Designing a minibinder against a bacterial SCP2 domain-containing protein

The site on this bacterial SCP2 domain-containing protein is a largely helical surface rich in methionine, with charged and polar groups among the nonpolar ones. Methionine side chains are greasy and flexible, so a binder must cover a surface of ill-defined shape while accommodating the polar groups nearby. Structures and outcomes here are all computed, so every effect on binding should be read as a prediction.

Target sequence: MSETATAVQQIFDGMPERLNKGAAQGLDCVIQYELTGEGGGSHHTVIKDGSCEVVEGTHAKPSMTVTMDASDFVDMTQGRLDGMTAFMSGKLKVSGDMGLAMRLQTLFA

Starting binder, 84 residues: SPVDMDPRVLREAARSVLRYLRRHGAEAAARAVERSRRAMGEGDAEILRRVLLRAVEFIEEEGLDEDDPEGREAVRAFKARLRQ

Folding the sequences together gives this model.
Amino acid sequence: MSETATAVQQIFDGMPERLNKGAAQGLDCVIQYELTGEGGGSHHTVIKDGSCEVVEGTHAKPSMTVTMDASDFVDMTQGRLDGMTAFMSGKLKVSGDMGLAMRLQTLFA
Amino acid sequence: SPVDMDPRVLREAARSVLRYLRRHGAEAAARAVERSRRAMGEGDAEILRRVLLRAVEFIEEEGLDEDDPEGREAVRAFKARLRQ
């Protein structure tokens, strides 16, 4: 198993505990992650009632989708790549609810 | 709505925009925004523009670029590009 695949697994496993419950108040959404390259895969997070559940696979109707290379995702989550920089450079691609996209950094900071 | 952001979200967006401008300059930021706008629908593109403009206004209102002449110039230049 690659170093990236291991890091991706750890990030998703830890998301429920890392969620900023205050920032998540009133939020009822599904965020789809499509990670490309080595260590990639499909995951989605269900955010409701100030909590987060992580589910493997593709949701039928996500509120928004994040698409990025798995290694860039690891870098961003671990603070080596700023989210705005990733977005501006095209490494972080977003579709769907743009307002929700702007909140991602606050939700998991 | 995106333009009525939570103050905490707005502050973080503003800090991120300023960091980007300090590192890459206003021209690079404007090119990045243009690439993103071309890749999205008109409604989403307008929301993006308004959110970024609000973040730039917040930088100025809060003085986050205080004592940083190059940062202040980049903020002003980027703001002008967002208004076009």

At the start, binder helix 1 runs past the target's Asp82, Met84, Thr85, Met88, Arg103 and Thr106. Helix 2 lies against target Met88, and helix 3 meets target Phe87, Met98 and Met102. Each trial mutates the reference, meaning the best design so far, and is compared with it.

Trial 1. V9S/A39E raises predicted affinity and becomes the reference. In helix 1, Val9 rests against the target's Arg103 and Thr106, while the smaller Ser9 keeps only Arg103. In helix 2, Ala39 has no steady partner, and Glu39 just reaches target Lys93. Attraction between those opposite charges may help, but neither mutation is tested alone, so neither can take the credit.

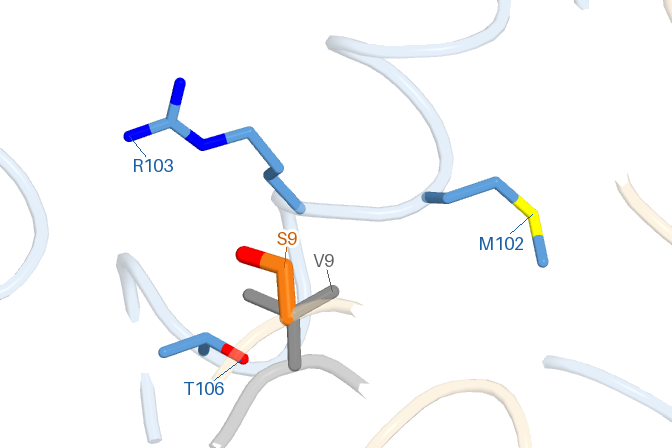
V9S near target Met102, Arg103 and Thr106, with the old side chain in gray, the new one in orange and target residues in blue. The close-ups each come from a single predicted structure, whose polar contacts are dashed; the discussion ignores those that don't recur across predictions.

Trial 2. With V17L, predicted affinity falls sharply, and the mutation is dropped. Val17, in helix 1, touches target Met84, but the leucine variant cannot be placed reliably on the target. Both side chains are nonpolar, which suggests that leucine's extra length or different branching fits poorly here.

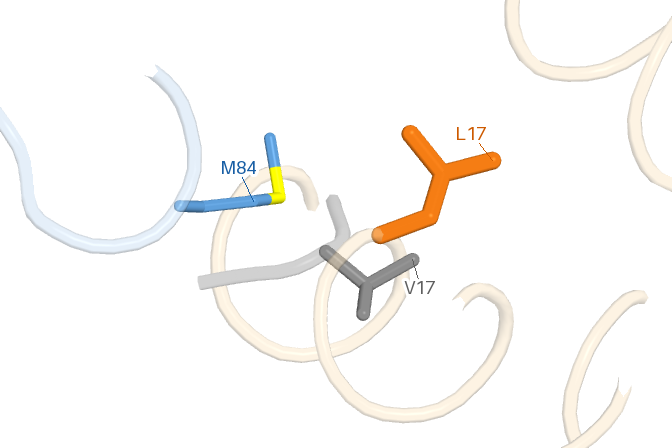
V17L beside target Met84.

Trial 3. Y20R comes out behind in the prediction and is not kept. Tyr20, in helix 1, lies against the target's Thr85 and Met88, and with arginine the binding arrangement becomes uncertain. A flexible, charged chain is probably a poor substitute for a broad ring over this mostly nonpolar patch.

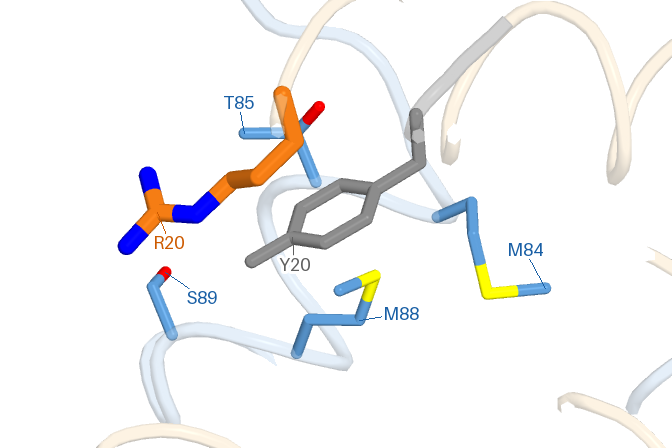
Y20R with target Met84, Thr85, Met88 and Ser89.

Trial 4. E12K leaves predicted affinity about the same, so Glu12 stays. This helix 1 glutamate grazes the target's Gln105 and Thr106, and lysine grazes only Gln105. The tolerance of a charge reversal suggests that charge matters little beside these neutral partners.

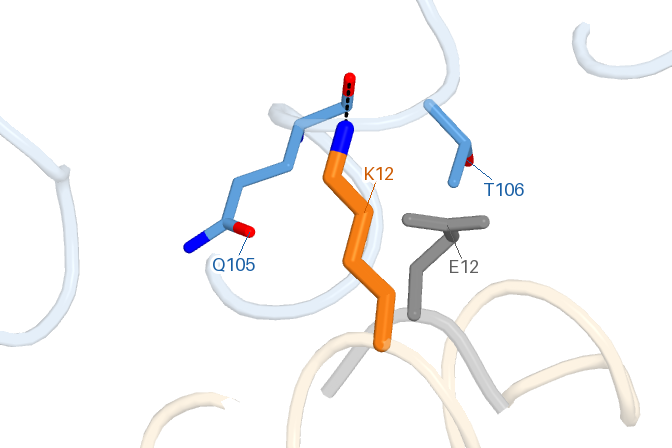
E12K near target Gln105 and Thr106.

Trial 5. R35E/L52Q falls far behind in the prediction, and both mutations are discarded. Arg35, in helix 2, hydrogen-bonds to the backbone of target Met88, while Leu52, in helix 3, makes nonpolar contact with the same residue. The double mutant yields no dependable model of the complex. Glutamate cannot donate that hydrogen bond and glutamine makes a greasy contact polar, so either or both could be responsible.

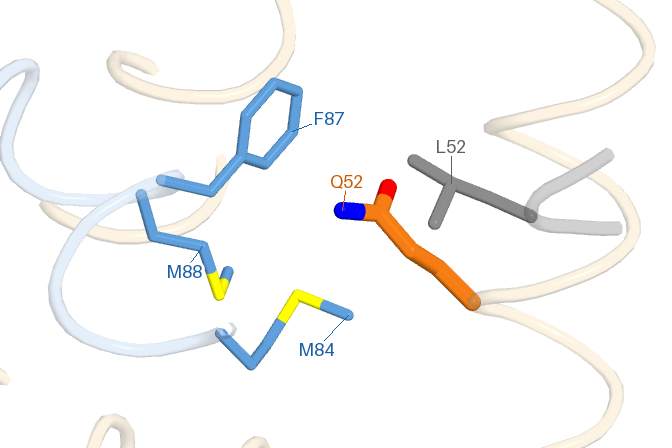
L52Q with target Met84, Phe87 and Met88.

Trial 6. Predicted affinity rises with V51I, which is carried forward. Val51, in helix 3, contacts target Met102, and isoleucine keeps that contact while also reaching Met98. One added carbon, with valine's branching near the backbone preserved, appears to fill space between the methionines.

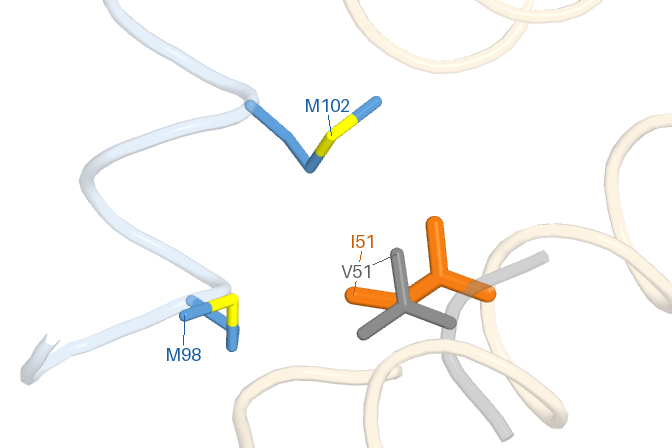
V51I beside target Met98 and Met102.

Trial 7. R35Q lowers predicted affinity, and the reference is unchanged. The hydrogen bond from binder Arg35 to the backbone of target Met88 disappears, and glutamine finds no lasting partner. The mutation also removes a positive charge and shortens the side chain, so the lost bond need not be the cause.

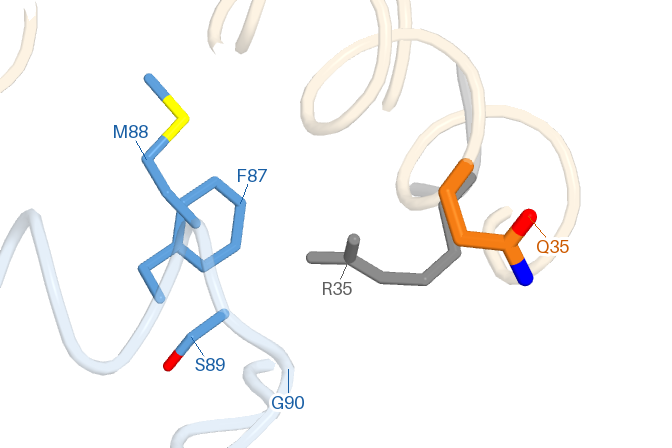
R35Q near target Phe87, Met88, Ser89 and Gly90.

Trial 8. A13L comes out ahead in the prediction and joins the reference. Ala13, in helix 1, hardly reaches target Met102, whereas leucine settles against it. Elsewhere, binder Glu12 gains a backbone hydrogen bond with target Gln105 and Arg35 meets target Ser89, while Val17 loses touch with target Met84. Better coverage of Met102 is the likeliest source of the gain, though these shifts may contribute.

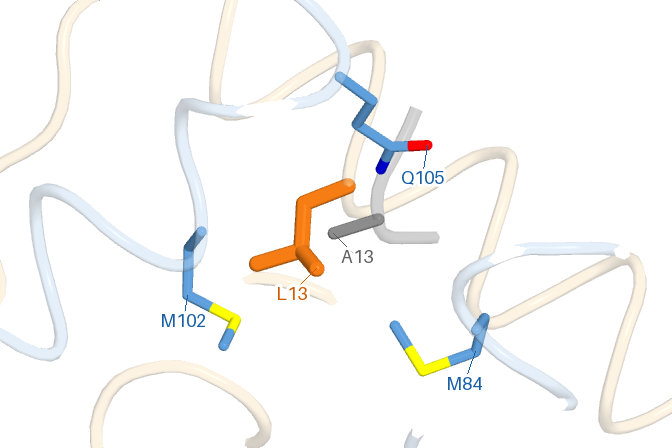
A13L with target Met84, Met102 and Gln105.

Trial 9. S9E makes no clear difference to predicted affinity and is set aside. Binder Ser9 now only brushes the target's Arg103 and Thr106, while glutamate lies along Arg103 and forms a salt bridge with it. However, binder Asp6 loses its own bridge to Arg103, and Arg8 leaves Thr106. The new ion pair seems merely to replace an existing one.

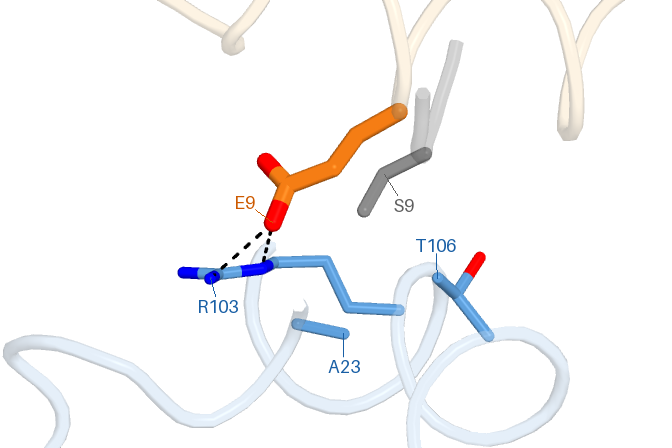
S9E near target Ala23, Arg103 and Thr106.

Trial 10. S9H also finishes level in the prediction, so serine remains. Histidine makes fuller contact with the target's Arg103 and Thr106 and extends to Ala23. In exchange, binder Asp6 loses its salt bridge to Arg103, Arg8 parts from Thr106, and Arg35 parts from target Ser89. Gains at position 9 again appear to be offset elsewhere.

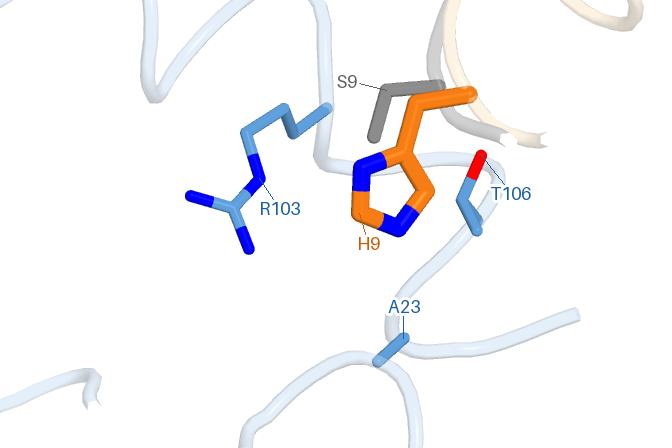
S9H near target Ala23, Arg103 and Thr106.

Trial 11. Predicted affinity holds about steady with R35K, which is not adopted. Lysine keeps neither arginine's hydrogen bond to the target's Met88 backbone nor its contact with Ser89, so those interactions look dispensable. Since glutamine came out behind on an earlier reference, a long, positively charged side chain may be what counts, although the contacts do not show why.

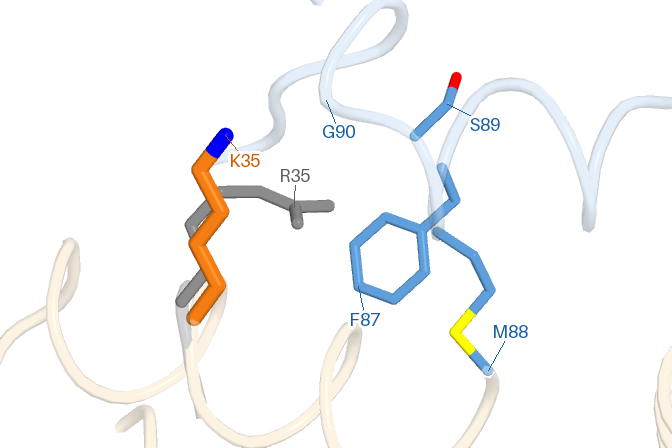
R35K near target Phe87, Met88, Ser89 and Gly90.

Trial 12. H24R has little effect on predicted affinity and is left out. His24, in helix 1, skims target Thr85, and arginine makes no consistent contact. The position seems too peripheral for this exchange to matter.

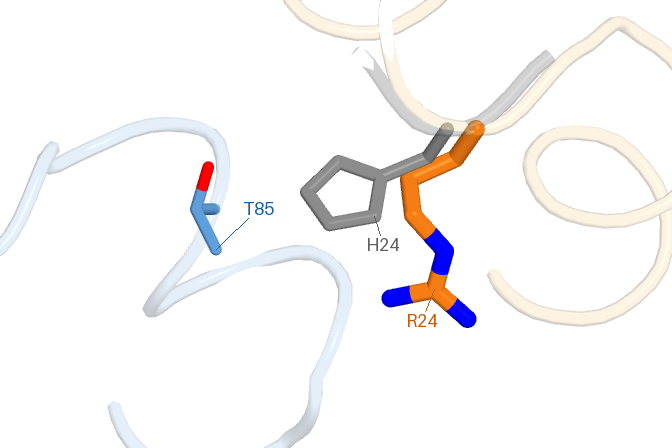
H24R near target Thr85.

Trial 13. S36V brings a large rise in predicted affinity and becomes the reference. Ser36, in helix 2, only grazes target Phe87, but valine nestles against both Phe87 and Met88. Binder Arg35 loses its contact with target Ser89. Replacing a hydroxyl with compact nonpolar bulk probably covers a hydrophobic patch that serine leaves poorly filled.

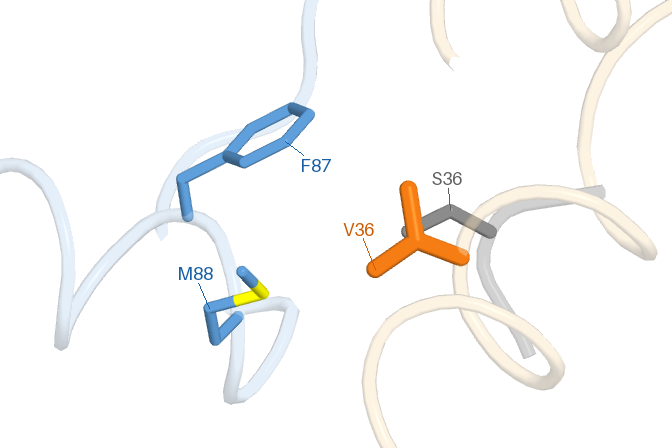
S36V beside target Phe87 and Met88.

Trial 14. Under R19Q/Y20R, predicted affinity falls steeply, and neither mutation is retained. In helix 1, Arg19 forms a salt bridge with target Asp82, and Tyr20 now spans the target's Met84, Thr85 and Met88. With both replaced, the binder's placement is uncertain. Y20R alone was already unfavorable. Losing the ion pair may add to the cost, but the reference has changed since then and R19Q is not tested separately.

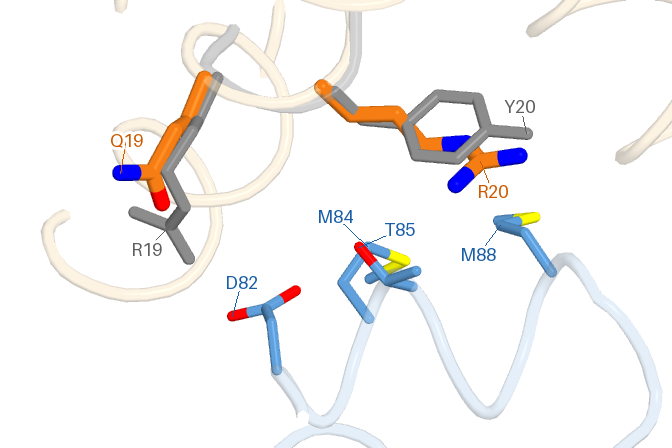
R19Q/Y20R with target Asp82, Met84, Thr85 and Met88.

Trial 15. I47V is about even with the reference in the prediction, and Ile47 stays. Both side chains contact target Met98 from helix 3. The shorter one evidently still reaches, so isoleucine's extra carbon seems to add little here.

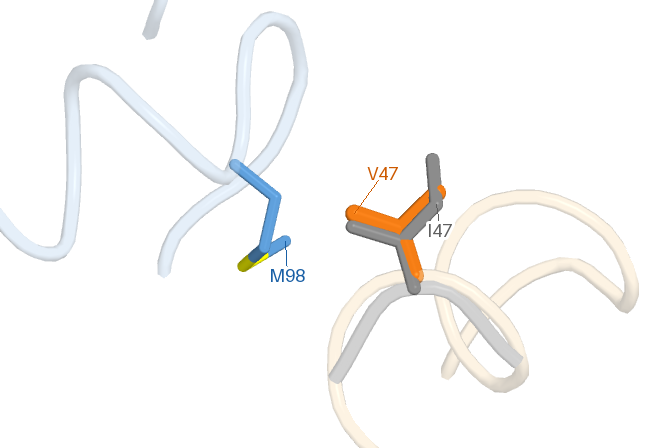
I47V beside target Met98.

Trial 16. A32F comes out far behind in the prediction and is rejected. Ala32, in helix 2, sits against target Met88, and phenylalanine touches Phe87 as well. Binder Ser9 gains contact with target Thr106, and Leu48 with Met102. But binder Tyr20 loses Met84, Val33 loses Met88, and the salt bridge from Asp6 to Arg103 breaks. Such widespread changes suggest that the ring is too bulky and shifts the binder out of its fit.

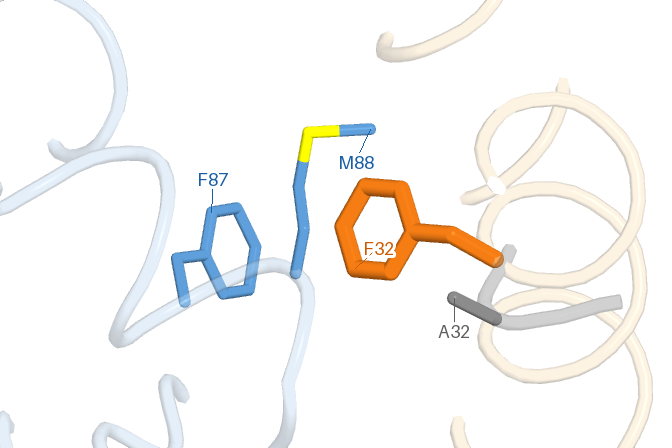
A32F beside target Phe87 and Met88.

Trial 17. With V33I, predicted affinity is essentially unchanged, so valine is kept. Either residue contacts target Met88 from helix 2, but with isoleucine, binder Val36 loses its contact with that methionine. The added carbon may simply redistribute packing over a residue that is already well covered.

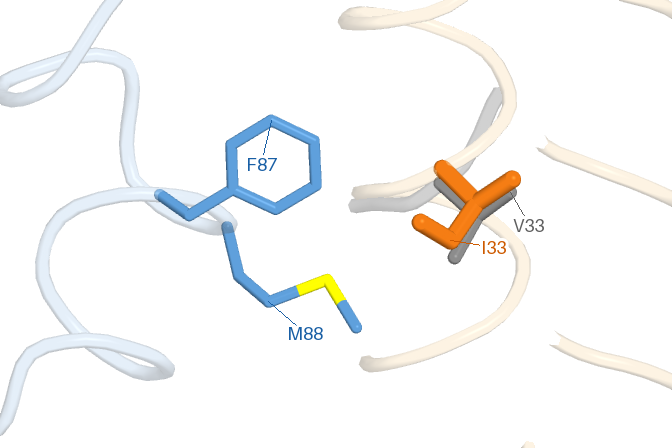
V33I near target Phe87 and Met88.

Trial 18. Predicted affinity falls with Y20V, and Tyr20 remains. Valine preserves the contacts with the target's Met84 and Met88 but loses Thr85. Taken with the arginine result, this suggests that the position benefits from tyrosine's broad ring, which neither a charged chain nor a small nonpolar group replaces.

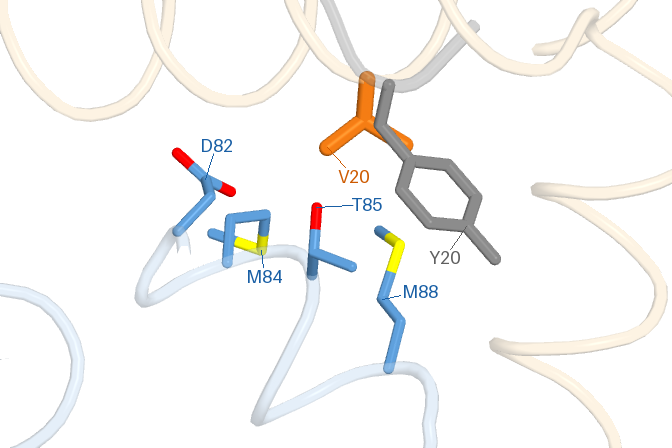
Y20V with target Asp82, Met84, Thr85 and Met88.

Trial 19. R8Y produces no appreciable change in predicted affinity and is not carried forward. Arginine and tyrosine both lean on target Thr106 from helix 1, and in the mutant binder Glu12 also touches that threonine. Either large side chain seems able to supply this contact.

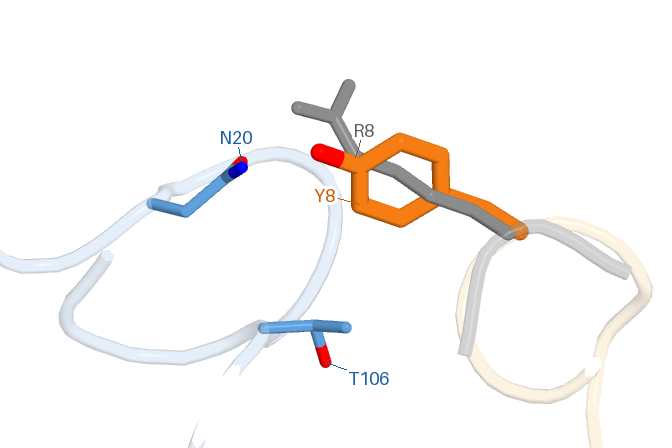
R8Y near target Asn20 and Thr106.

The best design is the reference established in trial 13, carrying V9S/A13L/S36V/A39E/V51I. It comes out far ahead of the start in the prediction, and its interface is modelled with confidence.

Final sequence: SPVDMDPRSLRELARSVLRYLRRHGAEAAARAVERVRREMGEGDAEILRRILLRAVEFIEEEGLDEDDPEGREAVRAFKARLRQ

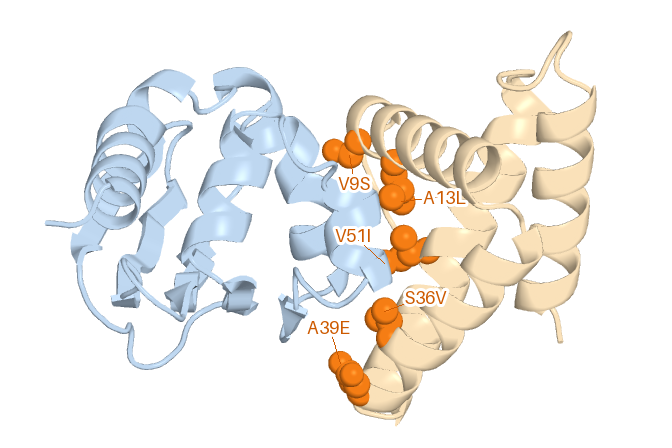
The final complex, with the target in pale blue, the binder in pale orange and the side chains that differ from the start as orange spheres.

The predictions favor closely fitted nonpolar side chains over two patches of this target. At target Phe87 and Met88, they favor valine at binder position 36, which gives the largest single gain, alongside a small Ala32, valine or isoleucine at 33, and Leu48. Tyr20 extends that cover across target Met84 and Thr85. At target Met98 and Met102, they favor Leu13 and Ile51, with either isoleucine or valine at 47. Binder Met5 and Met40 also contact this second patch from loops, though neither is varied.

Around these patches, the final model pairs binder Asp6 with target Arg103, Arg19 with Asp82, and Glu39 with Lys93, and binder Glu12 and Ser16 hydrogen-bond to target Gln105. The individual worth of these interactions is not established. Position 35 fares best in the predictions with arginine or lysine, while the substitutions tried singly at 8, 9, 12 and 24 change little.

The predictions argue against a bulky ring at 32, leucine at 17, arginine or valine at 20, and glutamine at 35, as well as the pairs R35E/L52Q and R19Q/Y20R. What they favor most is modest added hydrophobic bulk where a small side chain falls short of the target's methionines or Phe87, provided the neighboring packing is largely preserved.